# Fitting a helical minibinder to a nitroreductase

This site on an Actinomycetota nitroreductase posed a mixed chemical problem: greasy side chains, which tend to be buried, lay beside positive charges and backbone groups, which are costly to strip of water.

Target sequence: MPLSGEYEPSKSKFFLRGEMIVVADQVELYEKSGGAEGAFTRGSPTVVMTSRGAKSGKLRKTPLARIEHDGEYAIVGTHRGATKNPDWCYNLLADPHVVLQDRATIRDMIAREVTGDEKALWWDRALQIIPSITEYKKKAGREIPVFVLTPEAPTAQ

Starting 81-residue binder: NKEEEREEMIEELLEDLEEFIEEIKDLIFDAKFFFKKFLKNGDLEALRKAIEKVKQIIEYIPFFIKFFKRQLKKIINFKKN

This is the structural model for those sequences.
Amino acid sequence: MPLSGEYEPSKSKFFLRGEMIVVADQVELYEKSGGAEGAFTRGSPTVVMTSRGAKSGKLRKTPLARIEHDGEYAIVGTHRGATKNPDWCYNLLADPHVVLQDRATIRDMIAREVTGDEKALWWDRALQIIPSITEYKKKAGREIPVFVLTPEAPTAQ
Amino acid sequence: NKEEEREEMIEELLEDLEEFIEEIKDLIFDAKFFFKKFLKNGDLEALRKAIEKVKQIIEYIPFFIKFFKRQLKKIINFKKN
Repeated sequence: MPLSGEYEPSKSKFFLRGEMIVVADQVELYEKSGGAEGAFTRGSPTVVMTSRGAKSGKLRKTPLARIEHDGEYAIVGTHRGATKNPDWCYNLLADPHVVLQDRATIRDMIAREVTGDEKALWWDRALQIIPSITEYKKKAGREIPVFVLTPEAPTAQ
Repeated sequence: NKEEEREEMIEELLEDLEEFIEEIKDLIFDAKFFFKKFLKNGDLEALRKAIEKVKQIIEYIPFFIKFFKRQLKKIINFKKN
């Protein structure tokens, strides 16, 4: 099911190249350029996930590190070590349909939370991109959720 | 009010400093991880990743100093309307 609805821009900020950047501005730059600009977070490629807010029903856009394997993507709920899961964790449990932009490619995806050995495998893949997630896990003091995004089958087969 | 607004500017700048420090800590951790991987098994790609993280640390510092000085001047020069 394609996502549709009103978009709610993020007011969060981060520091990049001597400027304080609003997350919504990074997303806009990434989307307009097909991933040519706004594409790096701490030396890693960026993807942009669009999901539905569980409470508001509005669309949210989240830049994430690109953790890809065989057409599937992982996102890890470390929330930079916060004691609560990021909002997108709750949103994905309420509505697993997302749109993912990986550079110029835009796909409808389905999110599923992974556990056990599959979670361990994806955690290891994430570690090879952003090792500091181990520090975030320690700081958070909670079980870190991991979701895997899988392409949704197109209707036009 | 004016004094309350100035205090908010100060608080925001301190939050920006904390965020910057956390980003530097993360980059240092990543650089060390990749460098250890290179030392363990000779993985040249890991060495390149470690160097890239160090380069980002070196590039960030002067840009943040410029930003911090600019914001500090705004706070020092804050006046009545």

All structures and binding outcomes here came from a prediction model, not from measurement. Each trial mutated the parent sequence, meaning the best binder so far, and only improvements were carried forward.

## The target's loops and helical face

Trial 1 made L27→Y/F63→L. In binder helix 1, L27 had grazed target R42; in helix 2, F63 had rested on target R17 and G18. Modelled in complex, the variant seemed a stronger binder and became the parent sequence. Y27 lay against target R42 and hydrogen-bonded to the G43 backbone, while L63 added target F15. Either gain may have helped.

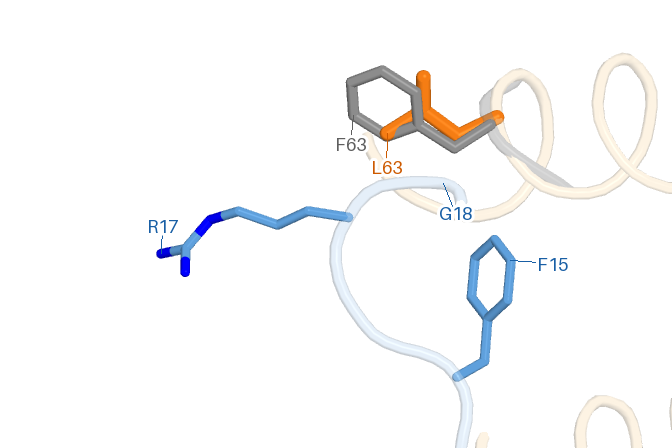
F63→L beside target F15, R17 and G18, with the old side chain gray, the new orange and the target blue. Only one of the repeated predictions is pictured each time, with dashes for its possible hydrogen bonds; only those that persist from model to model count as bonds in the text.

Trial 2 made F29→I/D30→S/Q56→I. F29 had covered target P131, S132 and E135, D30 had hydrogen-bonded to S132, and Q56 had brushed G43. The prediction was that these probably improved binding greatly, and all were kept. I56 reached target F40, and binder D26 hydrogen-bonded to S132 as position 30 let go. Added nonpolar contact or one fewer acid to desolvate could explain the gain.

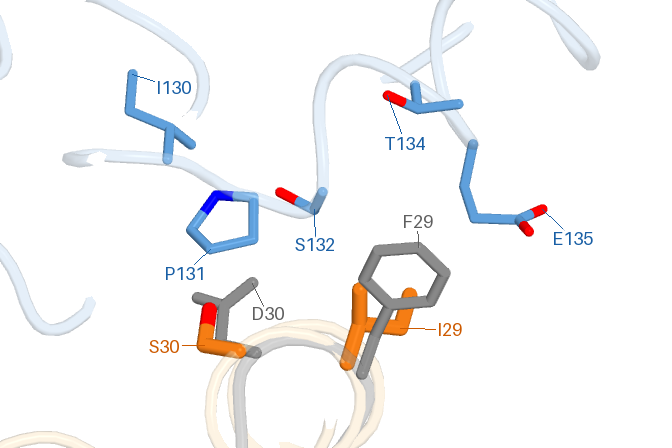
F29→I/D30→S beside target P131, S132 and E135.

Trial 3 tried S30→L/F33→I/Y60→D. S30 and F33 had shared target P131, and Y60 had spanned target F15 to R17. In predicted binding, the variant was about level with the parent sequence, which stayed. L30 and I33 both met target P131 and S132, perhaps offsetting D60's retreat to F15 alone.

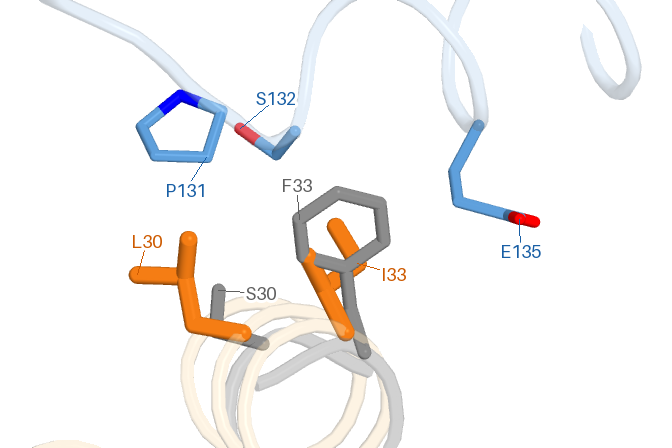
S30→L/F33→I beside target P131, S132 and E135, with the old binder overlaid on the new pose.

## The target's strands and the middle of binder helix 1

Trial 4 made D16→M/E23→M/I56→Y. D16 had paired with target K13, E23 with R42 and the F15 backbone, and I56 had touched F40. The mutant was predicted to bind far less avidly. Both salt bridges, the backbone hydrogen bond and the F40 contact vanished; M16's added nonpolar contacts apparently could not compensate.

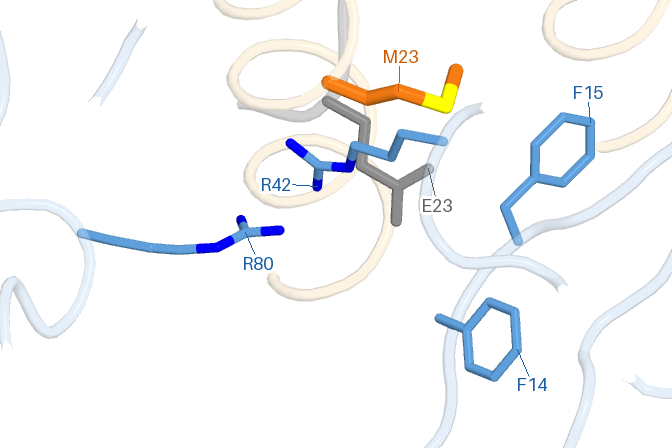
E23→M beside target F14, F15, R42 and R80.

Trial 5 tried S30→Q/Y60→D/F67→Y, at positions touching target P131, F15 to R17, and F15 and M20, respectively. By the model's account, this likely had no effect on binding, and it was not kept. Q30 and Y67 preserved their partners. D60 again lost target L16 and R17, and the contacts did not explain that tolerance.

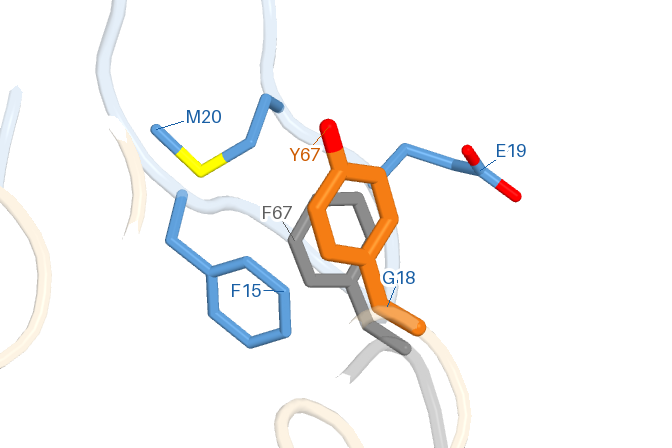
F67→Y beside target F15 and M20.

Trial 6 made E22→Q/E23→I/F33→P. E22 had hydrogen-bonded to target Y136, E23 had linked F15 and R42, and F33 had covered L127, Q128 and P131. The mutations were expected to lower affinity sharply. The binder moved, and those polar bonds disappeared. Proline, lacking a backbone NH, may also have distorted helix 1.

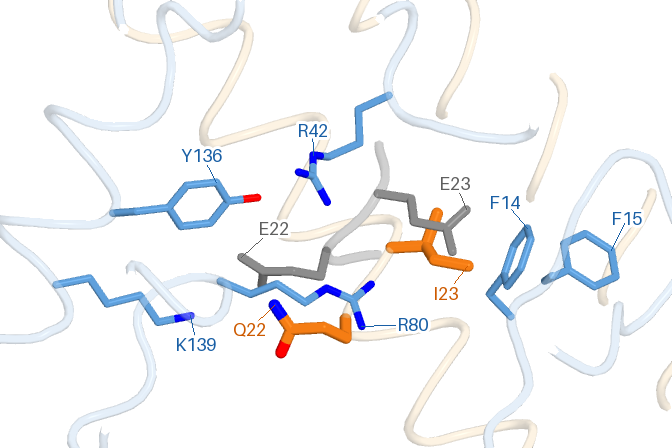
E22→Q/E23→I beside target F15, R42, R80 and Y136.

Trial 7 made I29→N/F34→E/R70→L. I29 had touched target S132 and E135, F34 had met P131, and R70 had paired with target E19. The modelled variant seemed a much weaker binder. N29 kept its neighbours, but E34 and L70 found no stable partner, suggesting that the ring, the salt bridge or both mattered.

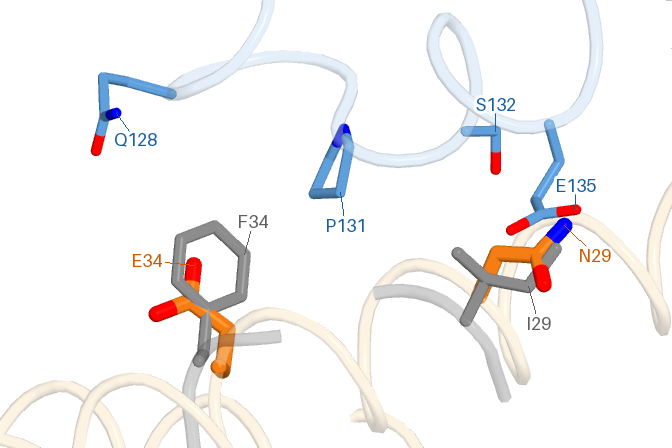
I29→N/F34→E beside target P131, S132 and E135.

Trial 8 tried E22→Y/E23→Y/R70→L, replacing side chains bonded to target Y136, to F15 and R42, and to E19, respectively. As computed, this probably impaired binding severely. Y22 touched target R80 and Y23 touched F14, but those bonds were gone. Aromatic bulk seemingly could not replace the polar network.

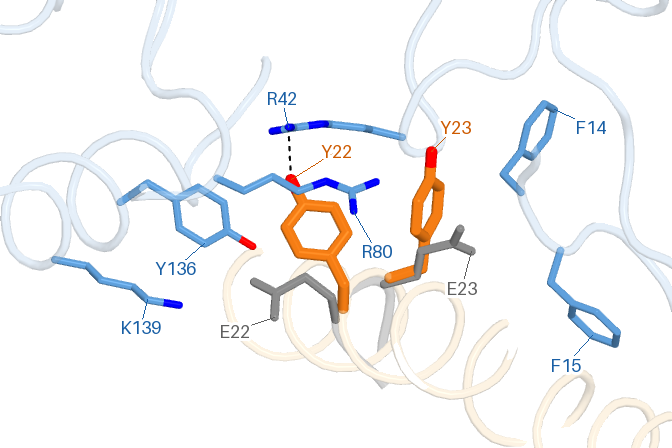
E22→Y/E23→Y beside target F14, F15, R42 and R80.

Trial 9 made E23→S/F34→H/K37→S. E23 had held target F15 and R42, F34 had touched P131, and K37 had hydrogen-bonded to Q128. In predicted binding, the result was inferior to the parent sequence. All three replacements made glancing contact at most, the serines presumably being too short.

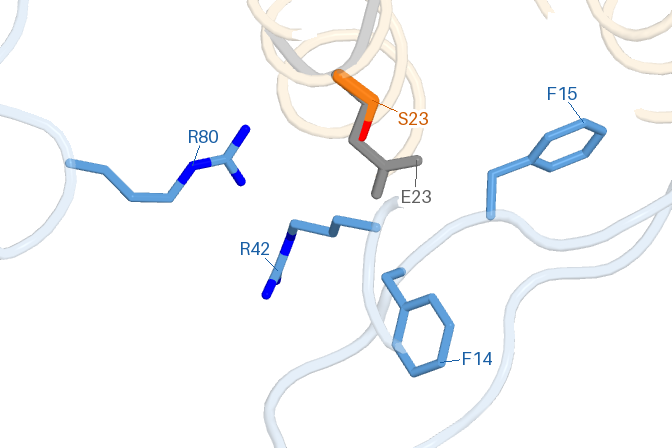
E23→S beside target F14, F15, R42 and R80.

## Around target R80 and along binder helix 2

Trial 10 made E22→F/K49→R/K53→R. E22 had met target R80 and Y136, K49 had grazed Q128, and K53 had hydrogen-bonded to the G43 backbone. The mutant was predicted to bind more avidly and became the parent sequence. F22 nestled against target R80 and Y136, R49 bonded to the Q128 backbone, and R53 leaned on G43. Target R42's salt bridges to binder E19 and E23 gave way to one with D26. A ring plausibly suited the flat faces of arginine and tyrosine, though its contribution was not isolated.

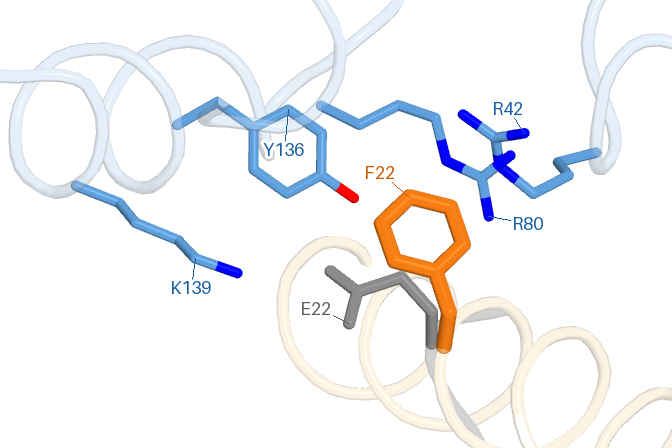
E22→F beside target R80 and Y136.

Trial 11 tried Y60→M/L63→I. Both residues had touched target F15 and R17, with Y60 hydrogen-bonding to the R17 backbone. According to the model, this likely diminished binding greatly. M60 merely brushed F15, and I63 kept only F15. Since Y60→D had been tolerated in other combinations, the cause may have been β-branched I63, or both positions releasing R17 together.

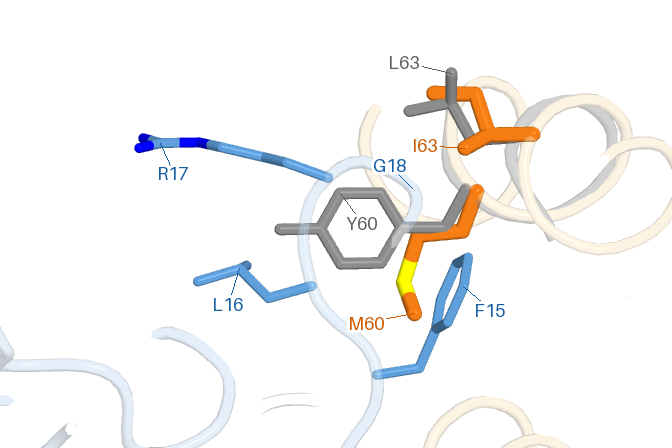
Y60→M/L63→I beside target F15, L16, R17 and G18.

Trial 12 made E23→Q/R53→M/F67→W. E23 had contacted target F14, F15 and R42, R53 had met G43, and F67 had covered F15 and M20. Affinity was expected to fall. Q23 retained the backbone bond but left F14 and R42, and M53 disengaged, losses that apparently outweighed W67's new contact with target E19.

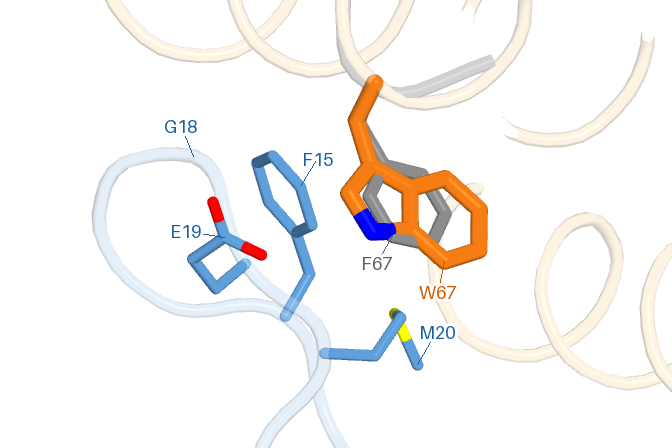
F67→W beside target F15, E19 and M20.

Trial 13 made E19→F/S30→G/E52→A. Binder E19 had paired with target R80, S30 had touched P131, and E52 had skimmed G43. In the modelled complex, the variant seemed a far weaker binder. F19 reached target F14 and R80 but could form no salt bridge, and flexible glycine may have loosened helix 1.

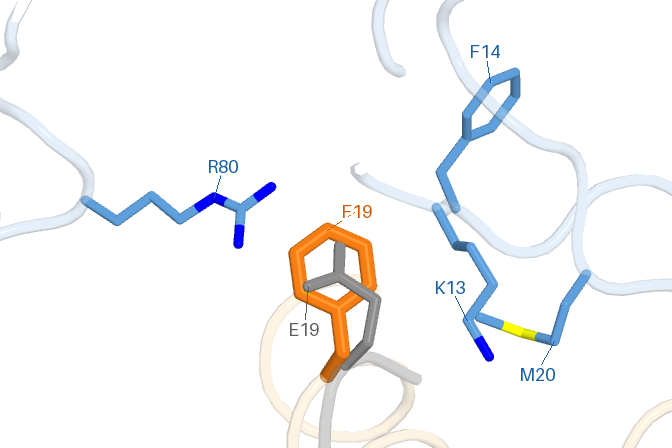
E19→F beside target K13, F14, M20 and R80.

Trial 14 tried F22→M/K37→E/F64→I. F22 had lain against target R80 and Y136, K37 had bonded to Q128, and F64 had touched F15. In the prediction, this probably impaired binding badly. M22 and I64 kept their partners, but E37 lost the hydrogen bond and binder E23 released the target F15 backbone. The rings may have helped seat neighbouring polar groups.

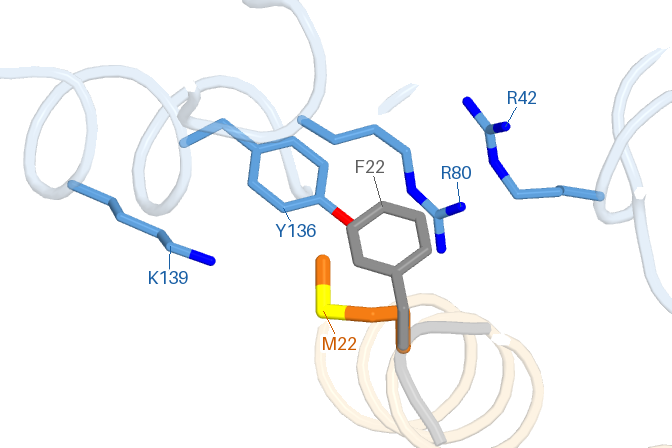
F22→M beside target R80 and Y136.

Trial 15 made F22→S/I29→T, where F22 had met target R80 and Y136, and I29 had met S132 and E135. For computed binding, the variant fell below the parent sequence. S22 hydrogen-bonded to R80 but left Y136, and T29 left E135, so smaller polar side chains presumably covered too little surface.

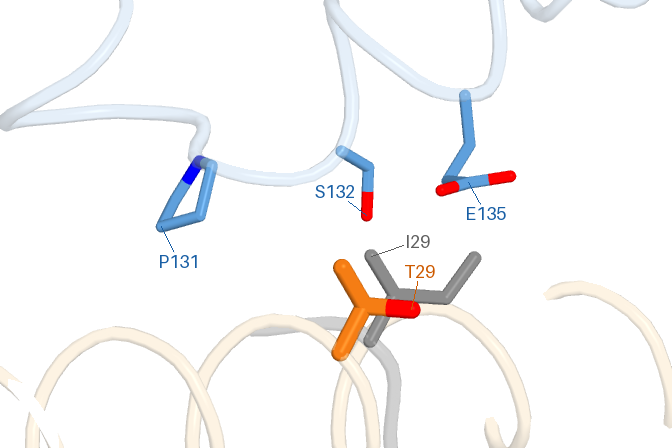
I29→T beside target P131, S132 and E135.

## Target F15 and the surrounding charges

Trial 16 made E19→R/E23→R/F33→Y. Binder E19 had paired with target R80, E23 had bonded to the F15 backbone, and F33 had covered L127 and P131. The mutant was predicted to bind much less avidly. Y33 gained a hydrogen bond to target Q128, but R23 lost the backbone bond and R19 sat near target K13, suggesting charge repulsion.

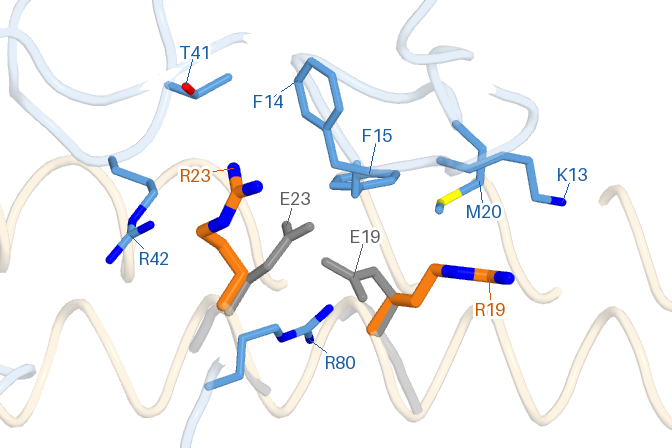
E19→R/E23→R beside target K13, F15, R42 and R80.

Trial 17 tried R53→L/F64→V, at residues touching target G43 and F15, respectively. From the model, this likely reduced binding substantially. Both contacts disappeared, as did the bonds from binder E23 and R49 to the target backbone. As in trial 14, shrinking position 64 may have unsettled E23.

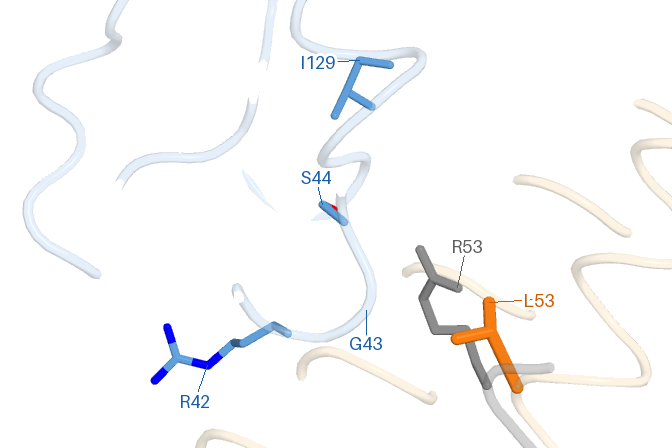
R53→L beside target R42, G43 and S44.

Trial 18 made F22→M/R53→H. F22 had adjoined target R80 and Y136, and R53 had adjoined G43. A large drop in affinity was expected. M22 retained both neighbours, H53 only skimmed the loop, and binder D26 lost its bond to target S132. These modest changes did not fully explain the drop.

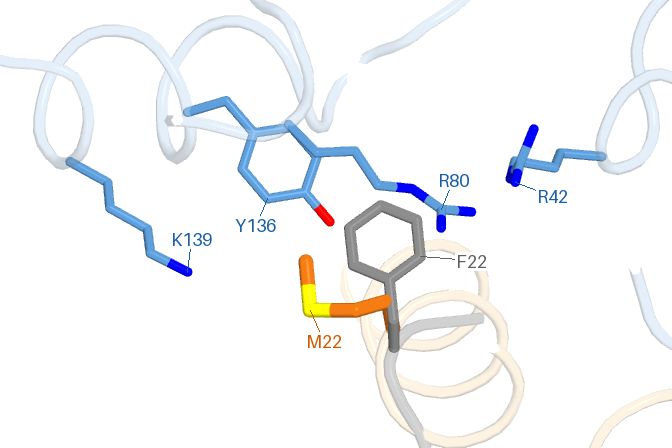
F22→M beside target R42, R80 and Y136.

Trial 19 made E12→R/F20→N. E12 had paired with target K13, and F20 had rested against F15. As modelled, the variant seemed a much weaker binder. Target K13 now faced R12 and lost its salt bridge to binder D16 too. Repulsion probably contributed, and polar N20, though still touching F15, may have buried it poorly.

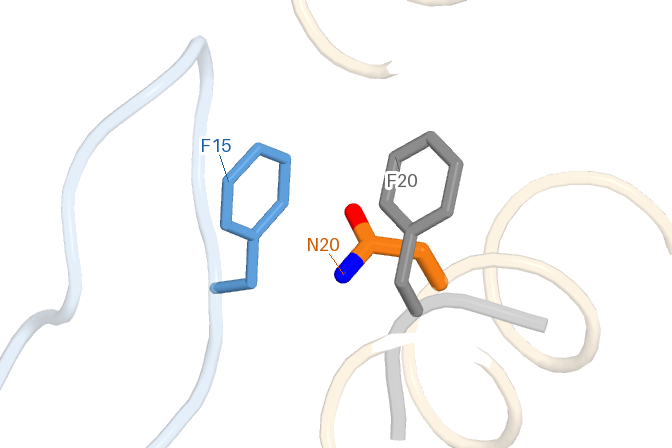
F20→N beside target F15.

## The whole interface

The best design came from trial 10 and carried L27→Y/F29→I/D30→S/Q56→I/F63→L along with E22→F/K49→R/K53→R. It was predicted to bind far better than the start, with a confidently modelled interface.

Final sequence: NKEEEREEMIEELLEDLEEFIFEIKDYIISAKFFFKKFLKNGDLEALRRAIERVKIIIEYIPLFIKFFKRQLKKIINFKKN

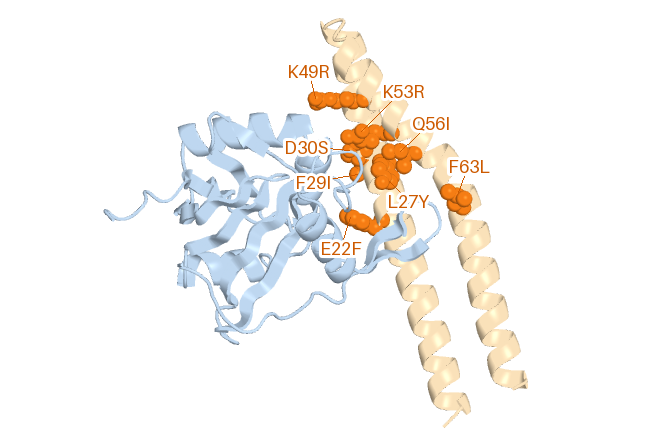
The final complex, with the target pale blue, the binder pale orange and the changed side chains as orange spheres.

Because mutations came in groups, preferences at single positions remained inferences. The predictions favored acids at binder positions 12, 16, 19, 23 and 26, facing target K13, R42 and R80, with E23 also holding the F15 backbone. They favored nonpolar residues at binder 20, 63, 64 and 67 around target F15, and phenylalanine at 22 against target R80 and Y136. Along the target's helical face, they favored binder I29, F33 and F34, with K37 and R49 bonding to target Q128, while binder Y27 and R53 covered the target's R42–G43 loop.

Binder positions 30, 60 and 67 tolerated some substitutions. The predictions disfavored positive charges near target K13, replacing binder E23, shrinking F22 or F64, and putting proline or glycine into helix 1.